# Substitutions in an antibody Fv against an RlpA-like protein

The target was the RlpA-like protein double-psi beta-barrel domain-containing protein of *Tieghemiomyces parasiticus*.

Target sequence: MTSILTPPIVAATKTVPAFRQEDHVMVGSCNIRCEPGSLWISLGSAEMQNPPNPNSNPKCGKLATVTFDGGPPLNLTITDTCDDCGHNGYAVAVSGAAAKALGPKFMALDRPDITYSINS

Starting Fv, with heavy and light chains each numbered sequentially: VH: QVQLQESGPGLVAPSQSLSITCTVSGFSLTSYIVNWVRQPPGKGLEWLGMILSSGSTYYNSALKSRLSISKDNSKSQVFLKMNSLHTDDTARYYCARAVSVSSDYWGQGTTLTVSS VL: DIVLTQSPASLSASVGETVTITCRASGNIYGKLAWYQQKQGKSPQLLVYYRSKLADGVPSRFSGSGSGTQYSLKINSLQPDDFGSYYCQHFYRDPLTFGGGTKLEIK

Here is the predicted structure of the unmutated complex.
């Protein structure tokens, strides 16, 4: 029996706790400027698998598609690594603007679960 | 091997301007952040600002009105400029390479004395 | 601005002892904290980044920990070469402030 992974278009998804962070002008491990109001995500260290220069991570600048509570998908730019988000290195952080876009139910919870996949 | 070296005027009178050059080798300014940090004699470290690989800059808000950071990628040089110097600006000035904003390689620093 | 308060401001300890230096932030910095060592007359050197990751070449007797607003640097089995000043710095938001420093004196 030959094992063939046929749907490369259907990226693996993960359901993990998400922190929200205050919007601010900052740069993360990807060396990408994050303006207030921008839609970014900080992935856990286990997902990122940073090389010695984290700025060179091939995931930097790619999109992650996020859903919350069965709602519409939201595309977030991968800009940073969350080394201490927990969940065996898979929990994430989202920008304040991203949290607001996920809606008031997301904003009312401390560390709500989101589902994400990384676009190629 | 990664190296950073600061070069500045040493002694400057109050109200004049400072210009310090950080010359780097062993890495590309198109791939790394450079931080500027100063340390007054006998005191702690103060972050001044940084320049990203893209050329975007961030500054300590307390100094922002007087401070300018720029670079020349082809010459491997980063420039710190500070106007309207005061005796409180007397310090050792460092440039440092950053990866993910933490400064992993530092120059030796250059001393600026602001005195009449 | 996030203010980092280090304690103690200075301490003395004997070789072989274990010491802990603390850094308290005025707001949540989400583990975005580094520790630097500065020996007398030298440039700072990175010890720890992202709260707990050791920089290359740093001995495992150094460790960082904490979360939220409370962070610590622990030095096990203190060596004579460990004397100097220690600074925390956050990189959560502008400005990337340093703590006031802790001077470690070894007897």

All structures and binding changes described here were predicted by computation, not observed in experiments.

## Design 1: light G31R

Light G31R, in CDR-L1, was predicted to be neutral for binding. Glycine had only grazed target Asp84, whereas arginine packed against it and hydrogen-bonded to its backbone. Heavy Val101 also gained contact with target Val27. These additions brought no clear benefit, so the starting Fv remained the working design.

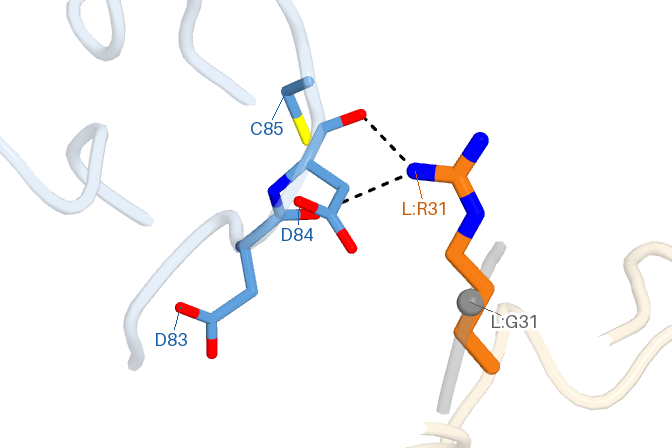
Light G31R beside target Asp83, Asp84 and Cys85, with the old side chain in gray, the new one in orange and target residues in blue. The close-ups each come from a single predicted structure, whose polar contacts are dashed; the text counts only contacts that most of the models share.

## Design 2: light F91I

The light F91I variant was modelled as an equally effective binder. In CDR-L3, phenylalanine had made no stable target contact, and isoleucine only brushed target Val27. Heavy Leu52 gained packing on target Asn31, while heavy Tyr58 lost it on target Val25 and Met26, perhaps an even exchange. The substitution was not kept.

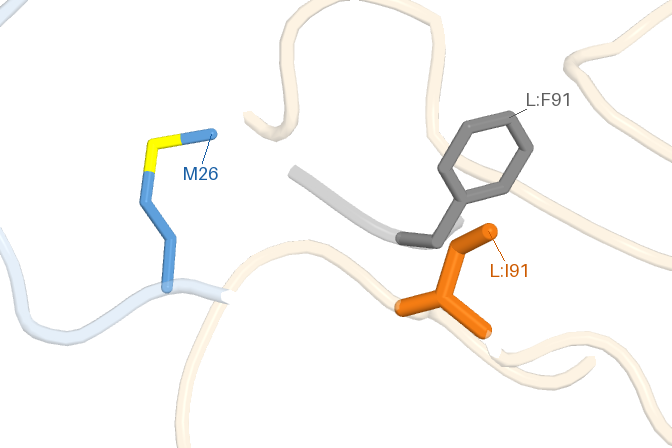
Light F91I with target Met26.

## Design 3: light D94V

Introducing light D94V was expected to leave binding intact. The CDR-L3 aspartate had lain at the edge of target Val25, and valine made no consistent contact, suggesting that the charge contributed little. Heavy Tyr58 gained a hydrogen bond to target Arg33 and heavy Val101 met target Val27, but the working design stayed unchanged.

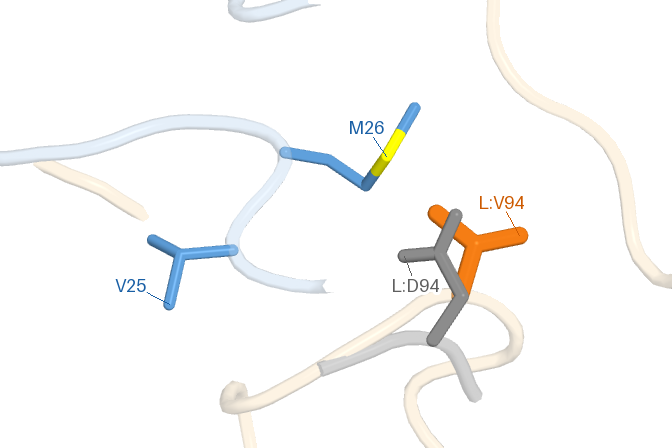
Light D94V with target Val25 and Met26.

## Design 4: heavy S53N

Heavy S53N, in CDR-H2, was computed to be neutral for binding. Serine had hydrogen-bonded to target Asn31, which the longer asparagine touched only lightly, and heavy Tyr58 lost its packing on target Met26. An uncharged polar replacement thus seemed tolerable even without the bond. Serine was retained.

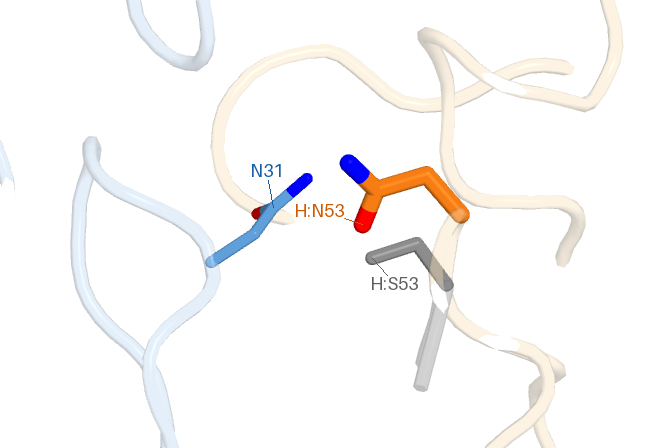
Heavy S53N with target Asn31.

## Design 5: heavy I33L and V99N

The variant combining heavy I33L and V99N was predicted to be a far weaker binder. Ile33 in CDR-H1 had rested against target Asn31, and Val99 in CDR-H3 against target Pro54. The variant could not be placed reliably on the target, so contacts could not explain the loss, nor could either substitution be blamed alone. The working design was unchanged.

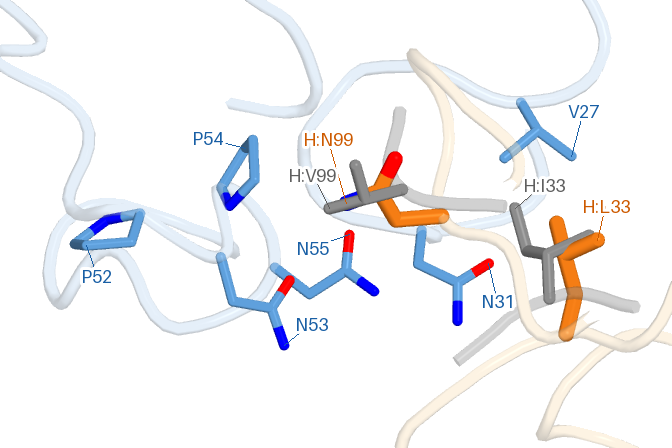
Heavy I33L and V99N with target Val27, Asn31 and Pro52 through Asn55.

## Design 6: heavy I33L, V99N and S100G

Introducing heavy I33L, V99N and S100G together raised predicted binding. Heavy Leu33 lightly touched target Val27, Asn31 and Asn55. Heavy Asn99 preserved the packing on target Pro54 and added a hydrogen bond from its backbone to target Asn55. Heavy Ser100 had packed on target Ser29; glycine only skimmed target Gly28, and heavy Val101 took over the Ser29 contact. Heavy Leu52 also reached target Asn31.

Only S100G separated this design from design 5, so it made the difference in this background. Glycine permits backbone angles that other residues disfavor, and may have let CDR-H3 accommodate the other substitutions. All three entered the working design.

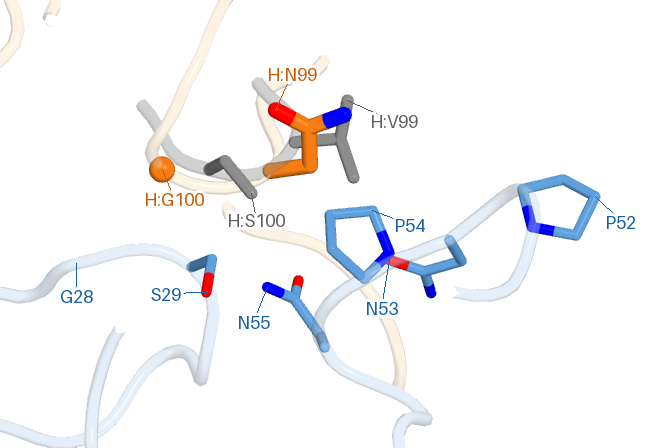
Heavy V99N and S100G with target Gly28, Ser29 and Pro52 through Asn55.

## Design 7: light G31R and D94V

Light G31R with D94V was predicted to be favorable for binding. Where light Gly31 had lacked a stable contact, arginine brushed target Asp83, Asp84 and Cys85. Light Val94 replaced the aspartate's marginal contact with packing on target Val25 and a hydrogen bond between their backbones, a pairing that suited two nonpolar residues. Heavy Leu52 lost its contact with target Asn31.

Each substitution had been neutral alone in the starting Fv, so the gain may have depended on their combination or on the altered heavy chain. Both were carried forward.

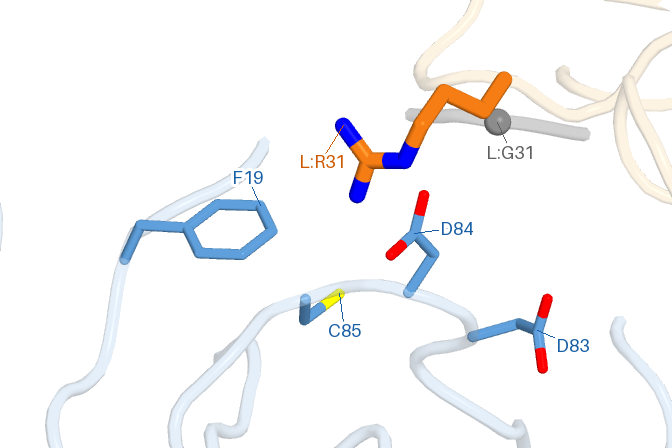
Light G31R with target Phe19, Asp83, Asp84 and Cys85.

## Design 8: light R51A

The light R51A variant was modelled as a stronger binder than the working design. Arg51 in CDR-L2 had formed a salt bridge with target Asp84, whereas alanine had no lasting contact. Light Tyr50 also lost a hydrogen bond to the backbone of target Thr81. However, light Arg31 now took over the salt bridge. One arginine apparently served this carboxylate better than two, which may have crowded or repelled each other. R51A was kept.

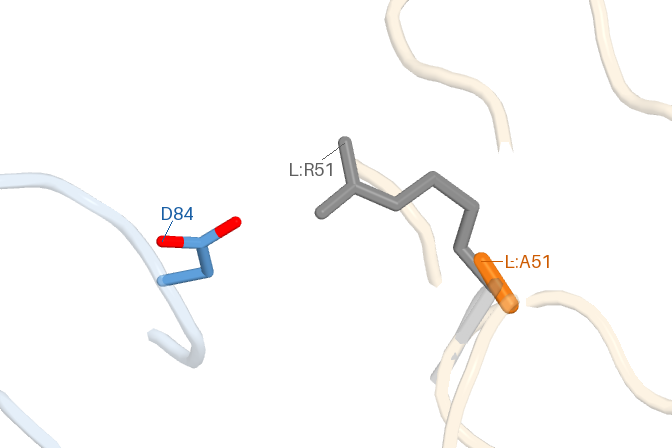
Light R51A with target Asp84.

## Design 9: light F91T

Introducing light F91T was computed to raise binding. Phenylalanine had not engaged the target steadily, and threonine just reached target Val27, while heavy Tyr58 gained a hydrogen bond to target Glu35. Isoleucine had made a similar light contact without benefit in design 2, so ring removal alone was an incomplete explanation. Threonine's smaller size, its polarity or the changed background may have mattered. F91T joined the working design.

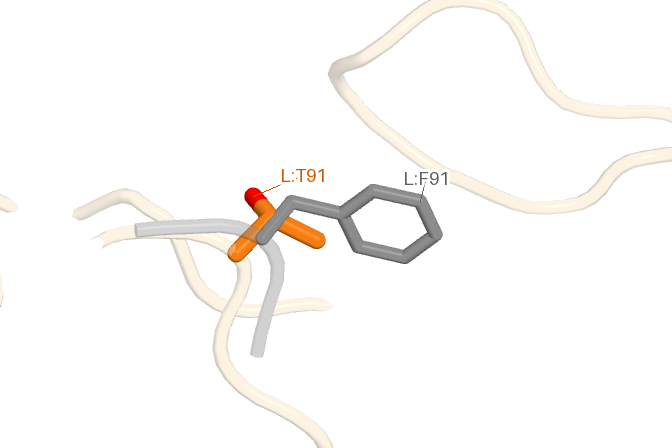
Light F91T, with no target residue near enough to be drawn.

## Design 10: heavy S53D

Heavy S53D was predicted to be strongly unfavorable for binding. Serine had hydrogen-bonded to target Asn31 through both backbone and side chain, and the variant yielded no dependable bound structure for comparison. Because the similarly sized asparagine had been tolerated, albeit in an earlier background, the cost of partly burying a negative charge was a likelier cause than bulk. The substitution was discarded.

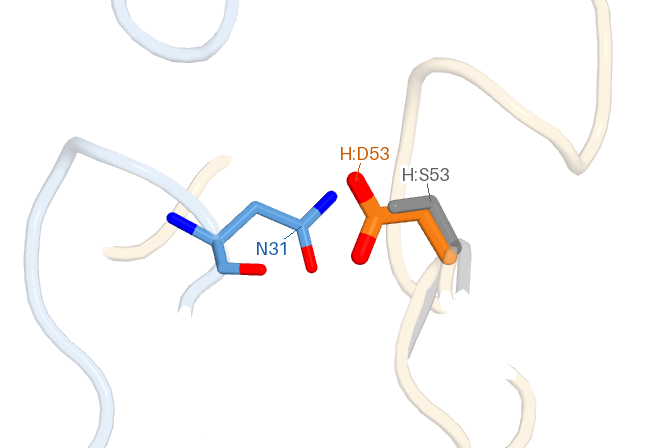
Heavy S53D, laid onto the earlier design's pose, with target Asn31.

## Design 11: heavy S102A and light R93Y

With heavy S102A and light R93Y, the Fv was expected to bind about as well as the working design. Neither serine nor alanine at heavy position 102 held a target contact. At light position 93, tyrosine lay against target His24 as arginine had, suggesting that either flat group could cover the histidine. Light Tyr92 gained packing on target Met26. Neither substitution was adopted.

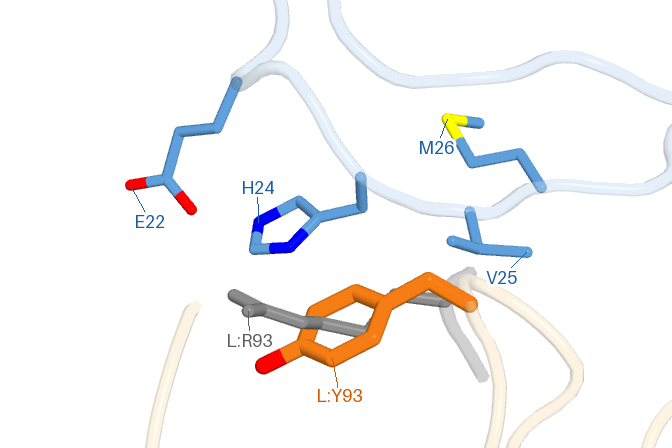
Light R93Y with target Glu22, His24, Val25 and Met26.

## Design 12: light Y92N

Introducing light Y92N left predicted binding essentially intact. The CDR-L3 tyrosine had hydrogen-bonded to target Glu22 and packed against target His24, whereas asparagine made only glancing contacts with target Gln21 and Met26. The contacts did not explain why this loss cost so little. Tyrosine stayed in the working design.

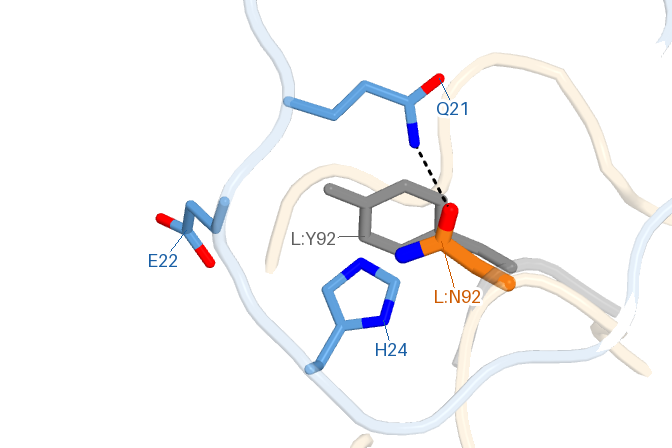
Light Y92N with target Gln21, Glu22 and His24.

## Design 13: heavy Y58A

Heavy Y58A was computed to be favorable for binding. The CDR-H2 tyrosine had packed against target Val25, Val27 and Arg33 and hydrogen-bonded to Arg33 and Glu35. Alanine kept only a faint contact with target Arg33, but heavy Leu52 gained packing on target Ile32. Removing the ring may have let the loop settle more comfortably, although the lost contacts alone would have suggested the opposite outcome. Y58A was carried forward.

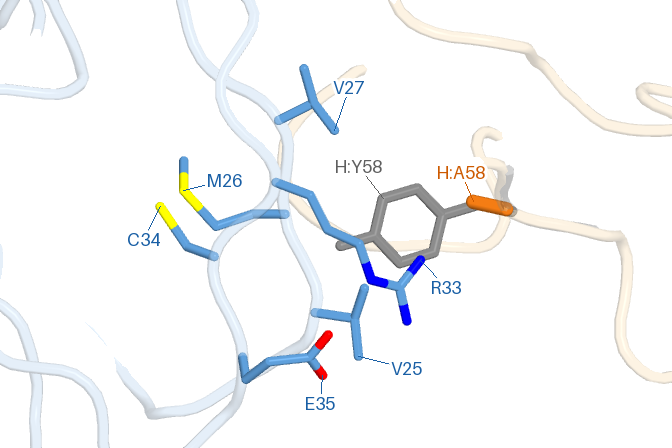
Heavy Y58A with target Val25 through Val27 and Arg33 through Glu35.

## Design 14: heavy L33H

The heavy L33H variant was modelled as a far weaker binder. Histidine packed against target Asn31 as leucine had, but two backbone hydrogen bonds disappeared: heavy Ser53 to target Asn31, and heavy Asn99 to target Asn55. A new one from heavy Ser31 to target Asn55 evidently did not compensate. The rigid, polar ring may have displaced both neighboring loops. Leucine was retained.

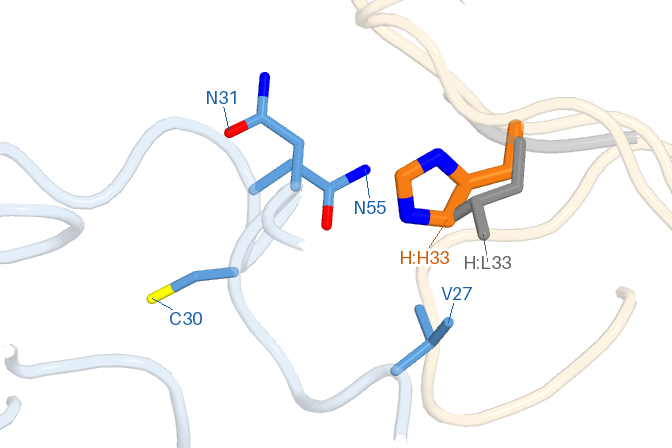
Heavy L33H with target Val27, Cys30, Asn31 and Asn55.

## Design 15: heavy L33F

Introducing heavy L33F was predicted to lower binding. Phenylalanine kept the contact with target Asn31 and added target Val27, but heavy Val101 lost its packing on target Ser29. Together with design 14, this suggested that rings fitted poorly here, with the nonpolar one less disruptive. The working design was unchanged.

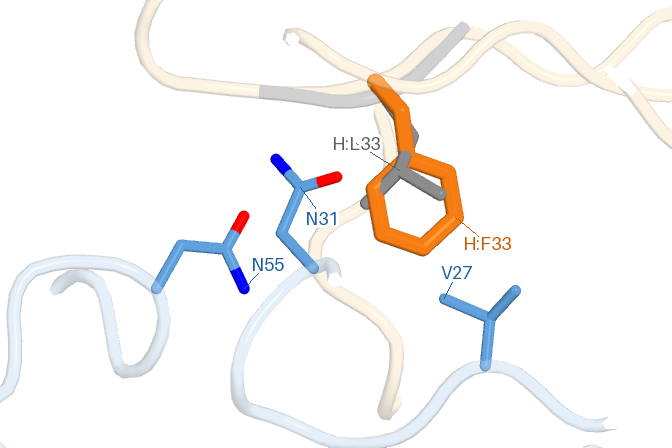
Heavy L33F with target Val27, Asn31 and Asn55.

## The accumulated substitutions

Design 13 was the best overall, with a confidently modelled interface and far better predicted binding than the starting Fv. It carried heavy I33L, Y58A, V99N and S100G, and light G31R, R51A, F91T and D94V.

Final sequence: VH: QVQLQESGPGLVAPSQSLSITCTVSGFSLTSYLVNWVRQPPGKGLEWLGMILSSGSTAYNSALKSRLSISKDNSKSQVFLKMNSLHTDDTARYYCARANGVSSDYWGQGTTLTVSS VL: DIVLTQSPASLSASVGETVTITCRASGNIYRKLAWYQQKQGKSPQLLVYYASKLADGVPSRFSGSGSGTQYSLKINSLQPDDFGSYYCQHTYRVPLTFGGGTKLEIK

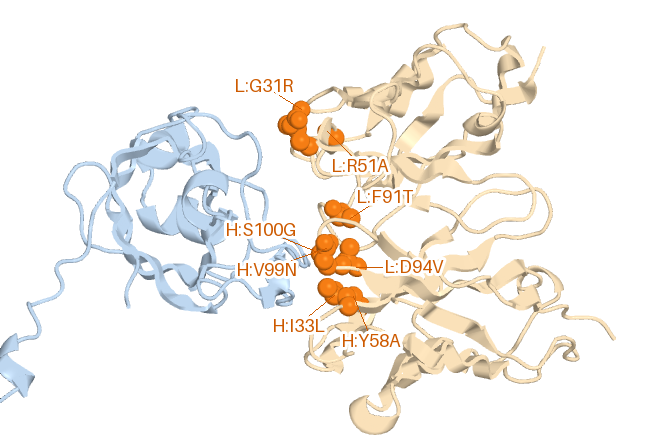
The whole final complex, with the target in pale blue, the binder in pale orange and side chains that differ from the start as orange spheres.

## What the predictions favored

Against the target's acidic loop residues, the predictions favored one light-chain positive charge per carboxylate: Lys32 for target Asp80, Lys53 for target Asp83 and Arg31 for target Asp84. Once light Arg31 was present, alanine was preferred to arginine at light position 51. In CDR-L3, nonpolar Val94 paired with target Val25, and threonine suited position 91. Light Tyr92 and Arg93 covered target Glu22 and His24 but tolerated the replacements tried.

On the heavy chain, the favored arrangement placed nonpolar Met50 and Leu52 against target Val27, and aliphatic Leu33 and small, uncharged Ser53 against target Asn31. Alanine was preferred to tyrosine at heavy position 58. Heavy Ser31 and Tyr32 met target Asn53, heavy Asn99 held target Pro54 and Asn55, and heavy Val101 covered target Ser29, with a flexible glycine at heavy position 100.

The predictions argued against aspartate at heavy position 53, rings at heavy position 33, and the heavy I33L and V99N pair without S100G. Overall, they appeared to reward side chains that let neighboring loops fit the target together more than those that simply added contacts.